Side-chain substitutions in a minibinder for a THAP domain protein

The target was a THAP-type domain-containing protein from Aculeata, possibly one domain of it: MTRYCYVCHVEQSVQNSHFIFHRIPSNPDRRKKWLEVLKKEKFNGVVCSQHFKPEDYRKLCDKQLLKPEAIPSLNIQ

The starting design was a 78-residue helical minibinder: SLKDKREVLRFMKGLVRTLRRLLASGKIPPNEESVERVVRRHIRREGKSEAARRVGLEAVSVVRENVDAFLDFVDNFQ

Computed backbone of the complex, before any changes:
Amino acid sequence: MTRYCYVCHVEQSVQNSHFIFHRIPSNPDRRKKWLEVLKKEKFNGVVCSQHFKPEDYRKLCDKQLLKPEAIPSLNIQ
Amino acid sequence: SLKDKREVLRFMKGLVRTLRRLLASGKIPPNEESVERVVRRHIRREGKSEAARRVGLEAVSVVRENVDAFLDFVDNFQ
């Protein structure tokens, strides 16, 4: 299934591989925080990397991944 | 070193391929315990160098810290 960023609607595709797409956390406490900032009661999709600060990322194998405390913050509206 | 980077990349590509296959087929659930078990098995089977074993253990630490982020890393790996 083709997914689109919930916030900016960029398609999760090979053409957009320079963006990282993050699913909403399965952890209930982290999930609640994301839902709060997104102003949603329910959400089962992805949010792309444009909506996270550089300091929200750490590295593994020279690739970026979100820190546990990261919450979408940039250009959410 | 370049040799270490190549070994780490090969190790990680294999791990990502394995996890994608297992998760897509439903053979394991996308939770911390099951994912950690796969990573640790991959270390035993494919961790032929110190560099590969070290990144494997780093991956275990990431899984224990935030399995959701690790699974996103797996989805976005290239």
């Amino acid at each position: 299934m083709t997914r689109y960023c919930y916030v900016c609607h960029v398609e999760q595709s090979v053409q957009n591989s320079h963006f990282i797409f993050h699913r909403i956390p399965s952890n209930p406490d982290r999930r609640k925080k994301w839902l709060e900032v997104l102003k949603k009661e329910k959400f089962n999709g992805v949010v792309c990397s444009q909506h996270f600060k550089p300091e929200d990322y750490r590295k593994l194998c020279d690739k970026q991944l979100l820190k546990p405390e990261a919450i979408p913050s940039l250009n959410i509206q | 070193s370049l040799k270490d980077k190549r070994e780490v990349l090969r190790f990680m590509k294999g791990l990502v391929r394995t996890l994608r296959r297992l998760l897509a087929s439903g053979k394991i659930p996308p939770n911390e315990e099951s994912v950690e078990r796969v990573v640790r098995r991959h270390i035993r089977r494919e961790g032929k160098s110190e560099a590969a074993r070290r990144v494997g253990l780093e991956a275990v630490s990431v899984v224990r810290e935030n399995v959701d982020a690790f699974l996103d890393f797996v989805d976005n790996f290239q």

One side of the target site consisted of strands bearing L60, L65 and L66, with C61 and D62 in the turn between them. The other was a more polar loop running from I20 to N27. The binder presented helices 1 and 3 toward the strands and turn, while helix 4 reached both sides. All structures and changes in binding described here were predicted by computation, not measured. Each candidate was compared with the baseline, the best design up to that point.

The first candidate combined E58I and A59M in binder helix 3 and was disfavored by the calculation. I58 lay against target L60, as the glutamate had, and M59 pressed on the same leucine, which alanine had only grazed. Binder F70 lost its contact with L60, suggesting competition for that surface, though neither substitution was tested alone.

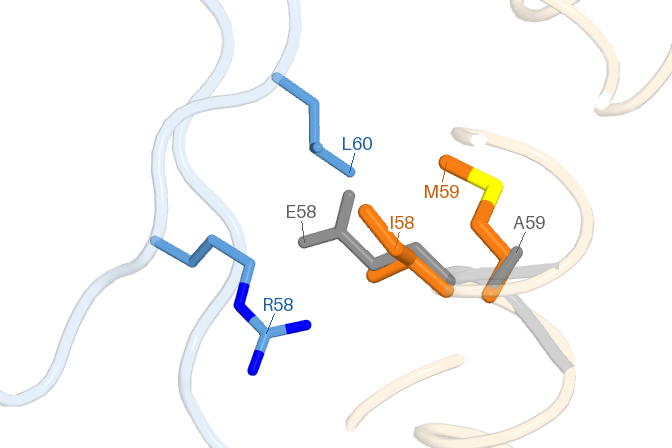
E58I and A59M near target R58 and L60, with the old binder laid onto the new pose, old side chains gray, new ones orange and target residues blue. Each close-up shows one of several predicted models, with close polar atoms joined by dashes; the text counts only contacts that most of the models share.

Pairing F70E with D72S in helix 4 was strongly disfavored. F70 had rested on target L60, while D72 had touched H22 and hydrogen-bonded to the R23 backbone. The candidate could not be placed reliably on the target. A charge facing leucine, the loss of the aspartate, or both may have been responsible.

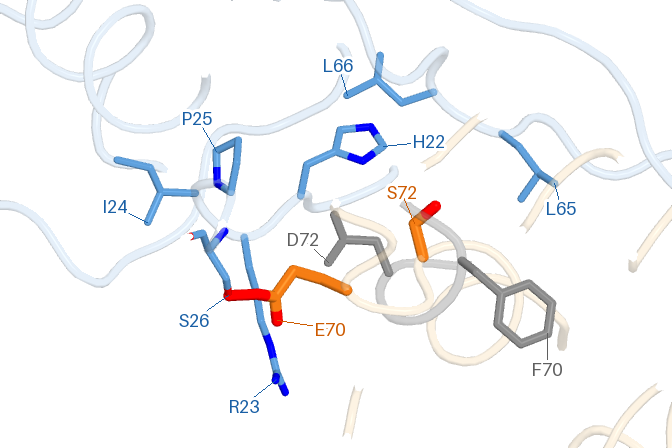
F70E and D72S with target H22, R23, L65 and L66.

The calculation also disfavored F73R, in helix 4. The phenylalanine had lain against target L60 and K63, and no dependable pose emerged with arginine. A positive side chain was probably a poor partner for a leucine and a lysine.

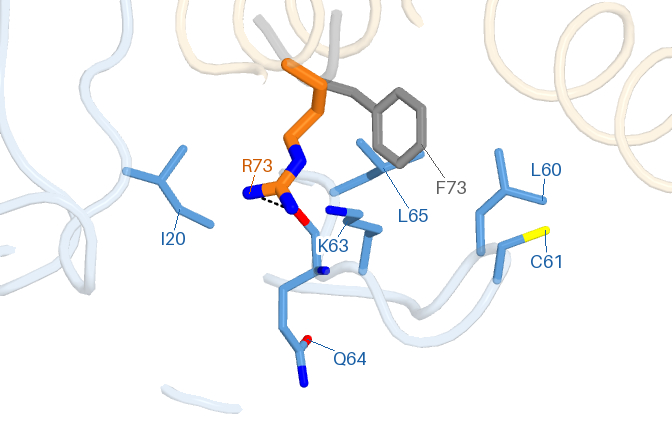
F73R with target L60, K63, Q64 and L65.

A69S, in the same helix, was strongly favored. Alanine had scarcely reached target L65 and L66, whereas serine packed against P68. Binder V55 also gained contact with target C61, although D72 lost its hydrogen bond to the R23 backbone. A small hydroxyl group may have fitted this spot better than a methyl group alone. This candidate became the baseline.

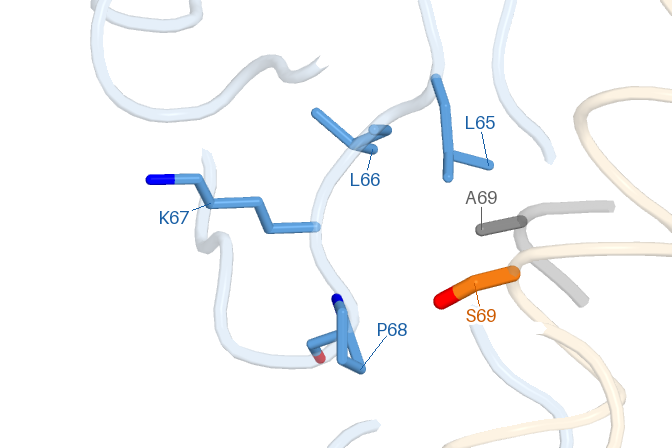
A69S with target L65, L66, K67 and P68.

Combining V8A in helix 1 with F73S was strongly disfavored. V8 had touched target C61, and the F73 ring had spanned L60, K63, Q64 and L65. With both shortened, the pose was uncertain. Loss of the ring would fit the F73R result, but V8A may have contributed.

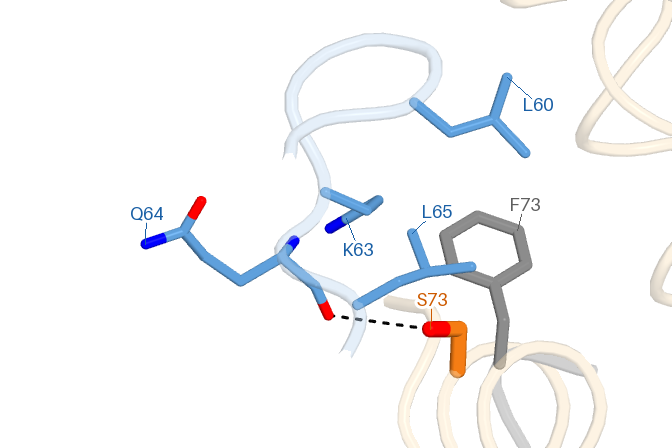
F73S with target L60, K63, Q64 and L65.

F70V alone was strongly disfavored by the calculation. Phenylalanine had reached target L60, but valine kept no consistent contact with the target. Hydrophobic character was apparently insufficient without the reach of the ring.

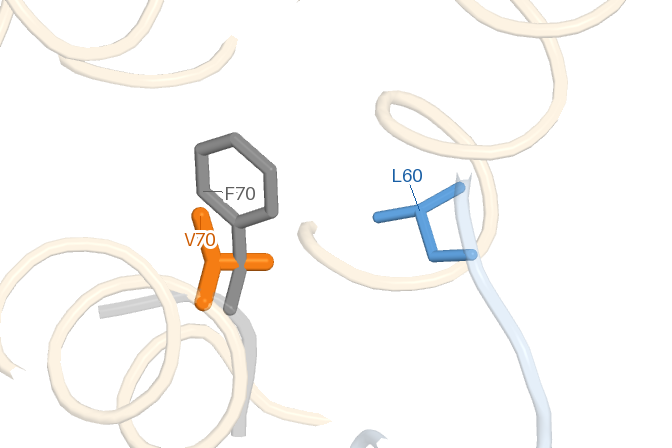
F70V with target L60.

The calculation strongly disfavored D72F. In the baseline, the aspartate packed against target H22 and hydrogen-bonded to it. Phenylalanine is bulkier and cannot form that bond, which may explain why no reliable pose was found.

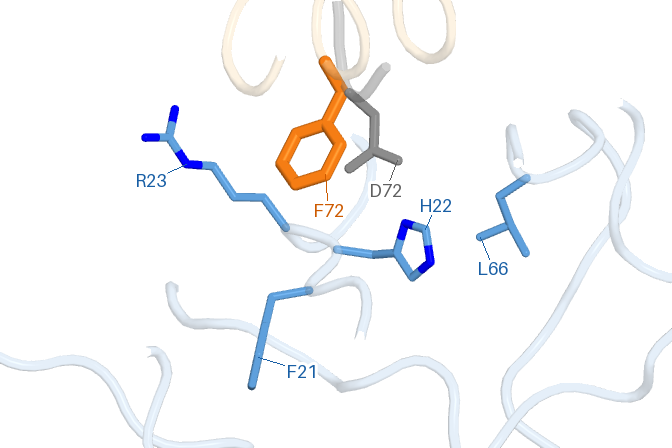
D72F with target F21, H22, R23 and L66.

A candidate carrying A59M and D72P was strongly disfavored as well. M59 met target L60 and L65, but P72 gave up the H22 bond and only brushed I20 and F21. The binder shifted, and its E65 lost a salt bridge to target R58. Proline may have distorted helix 4, although its effect was not separated from that of A59M.

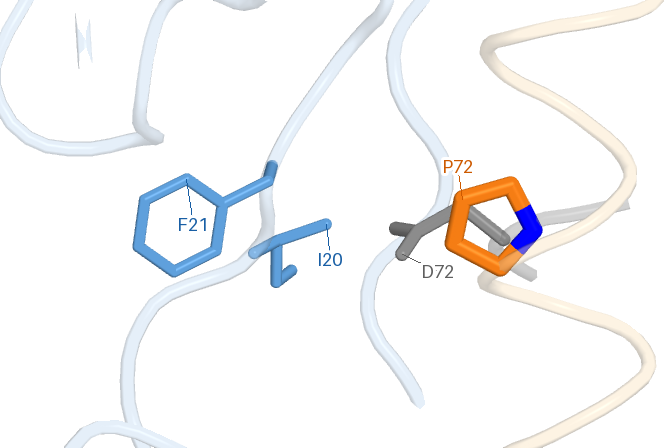
D72P near target I20 and F21, with the old binder laid onto the new pose.

N66W, in the loop before helix 4, was tried with D72H, and the pair was strongly disfavored. N66 had hydrogen-bonded to target R30 and touched P68, while D72 had engaged H22. The new pose was unreliable, so crowding by either larger side chain remained only a possible cause.

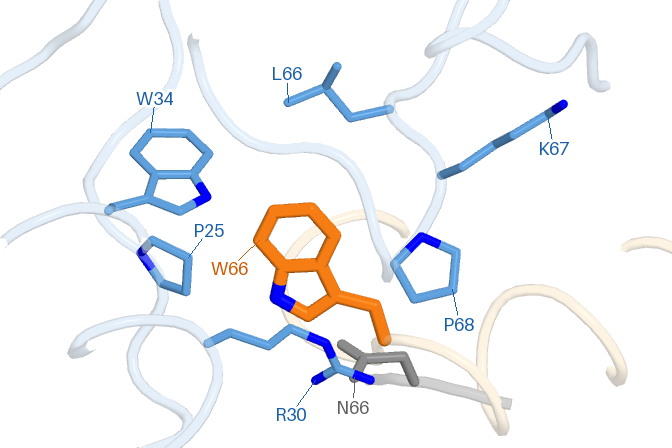
N66W with target P25, R30, W34 and P68.

D68V, early in helix 4, was disfavored. The aspartate had hydrogen-bonded to the target S26 side chain and to the backbone of S26 and N27, an arrangement well suited to a carboxylate. Valine packed against R23 instead. Binder D72 traded its H22 bond for a salt bridge and backbone bond with R23, which apparently did not compensate.

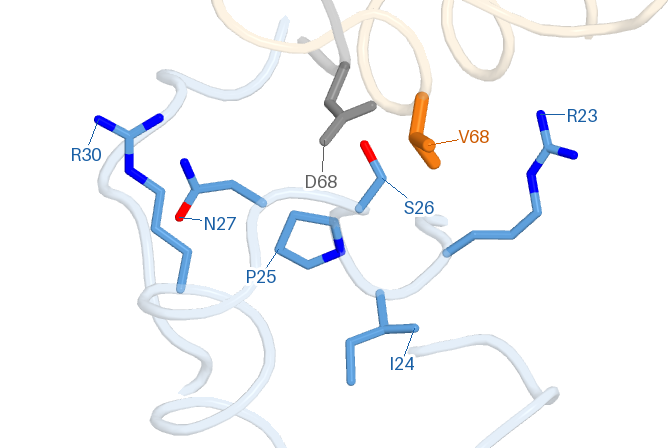
D68V with target R23, P25, S26 and N27.

Near the other end of that helix, N76I was strongly disfavored. Asparagine had touched target I20 and hydrogen-bonded to the F21 backbone, while isoleucine held no lasting contact. Binder V8 and V55 also lost target C61, and V62 lost L65, suggesting that the polar bond helped seat the whole binder.

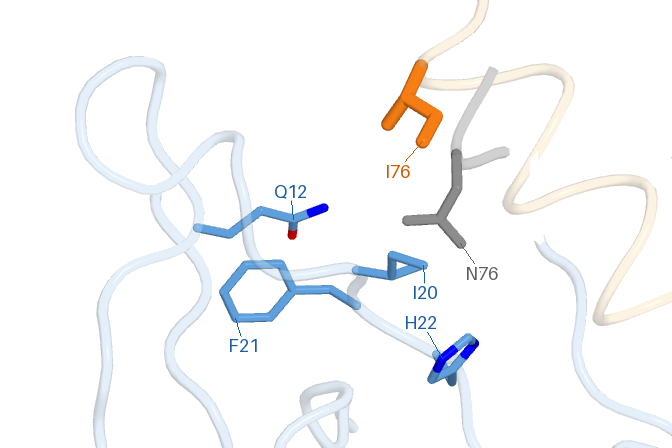
N76I with target I20, F21 and H22.

The calculation strongly disfavored D68H. Histidine only skimmed target S26 and reproduced none of the aspartate's hydrogen bonds. Taken with D68V, this suggested that the target loop preferred a compact hydrogen-bond acceptor.

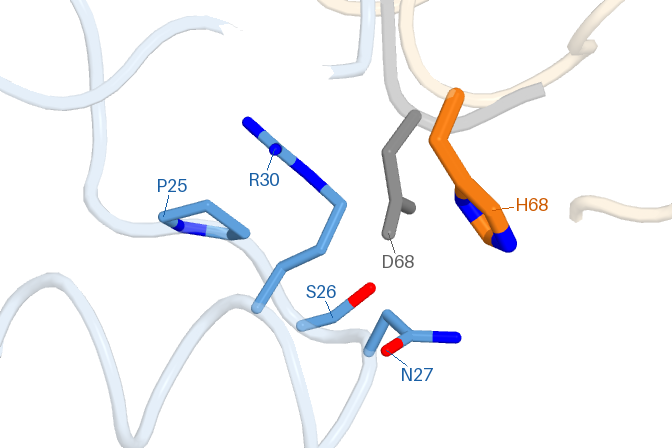
D68H with target P25, S26, N27 and R30.

D75E, in helix 4, was strongly disfavored too. Glutamate kept the salt bridge to target R23 and added another to R3, while binder V55 lost contact with C61. These contacts did not readily explain so large a penalty.

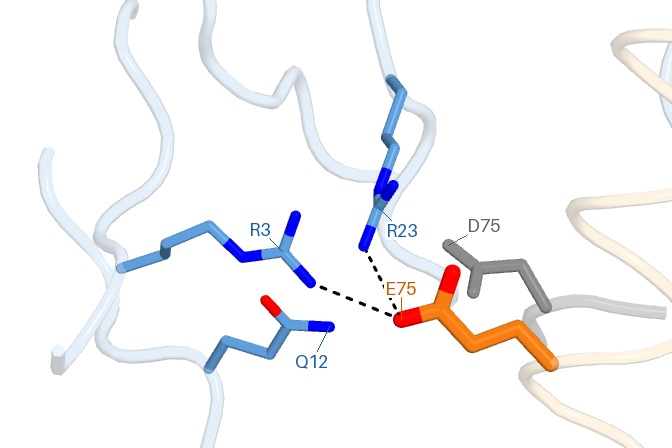
D75E with target R3, Q12 and R23.

At the same position, the calculation strongly disfavored D75I. Isoleucine lay against target R23 without pairing with its charge, and binder D72 lost its hydrogen bond to H22. Since glutamate had also fared poorly, the short reach of aspartate may have mattered along with its charge.

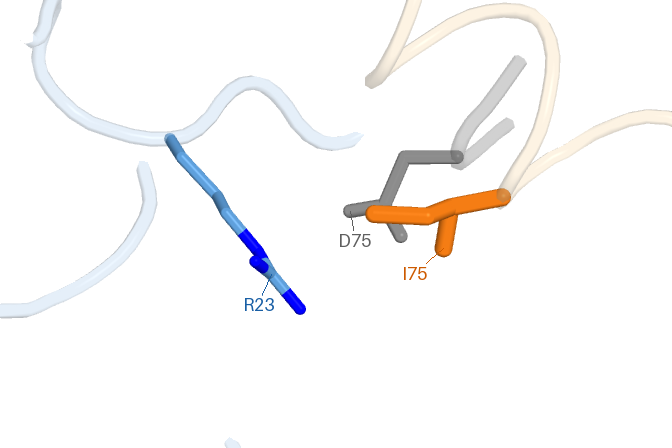
D75I with target R23.

V8E in helix 1 together with V55M in helix 3 was favored. Both valines had contacted target C61; M55 continued to do so, while E8 hardly reached it. Binder K5 gained a salt bridge to target D62, and binder V62 gained contact with L60, although D68 lost its bond to the N27 backbone. Closer engagement of the turn may explain the gain, which could not be assigned to either substitution. Both joined A69S in the baseline.

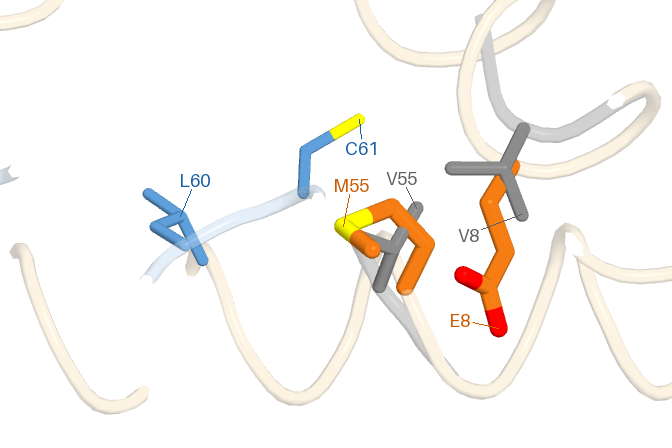
V8E and V55M with target L60 and C61.

The calculation favored the loop substitution N66S. Serine kept the contact with target P68 but gave up the asparagine's packing and hydrogen bond with R30. Nearby, binder D68 gained contact with P25 and S26 and a bond to the S26 backbone, so the smaller residue may have let helix 4 settle against the target loop. N66S was retained.

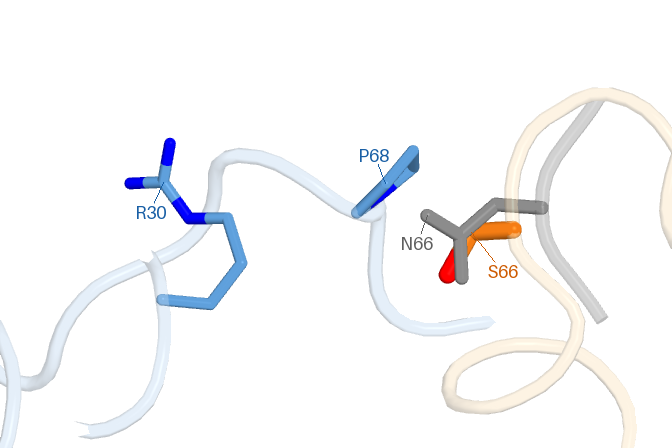
N66S with target R30 and P68.

The best design overall carried V8E, V55M, N66S and A69S, had a confidently predicted interface, and was strongly favored over the start. Its sequence was: SLKDKREELRFMKGLVRTLRRLLASGKIPPNEESVERVVRRHIRREGKSEAARRMGLEAVSVVRESVDSFLDFVDNFQ

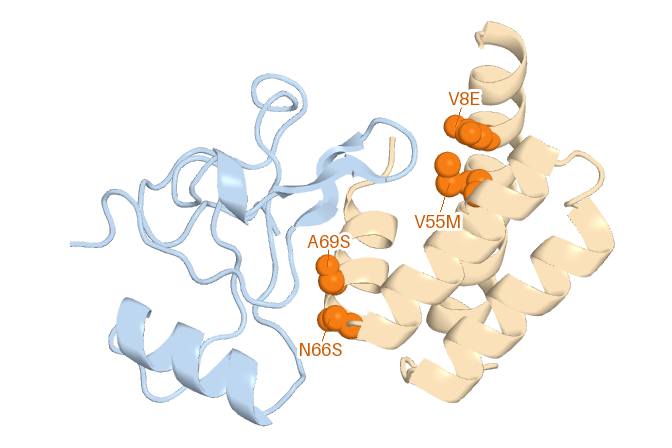
The final complex, with the target pale blue, the binder pale orange and side chains that differ from the start shown as orange spheres.

Against this target, the predictions favored nonpolar cover for the strands and turn. Binder F70 and F73 supplied aromatic rings at target L60, supported by M12, M55 and V62 around L60, C61 and L65, with K5 pairing with target D62 at the edge. Near target P68, serine was preferred at binder positions 66 and 69. In the final model S69 hydrogen-bonded to the target L66 backbone, a plausible reason for its benefit.

Along the polar target loop, the predictions favored short polar side chains: binder D68 for S26 and N27, D72 for H22, and N76 for the F21 backbone. Aspartate was also preferred at 75, although its salt bridge to target R23 was not among the final contacts. The calculations argued against shrinking or charging F70 and F73, and against placing hydrophobic or larger residues at 68, 72, 75 and 76, even when, as at 75, the charge was preserved.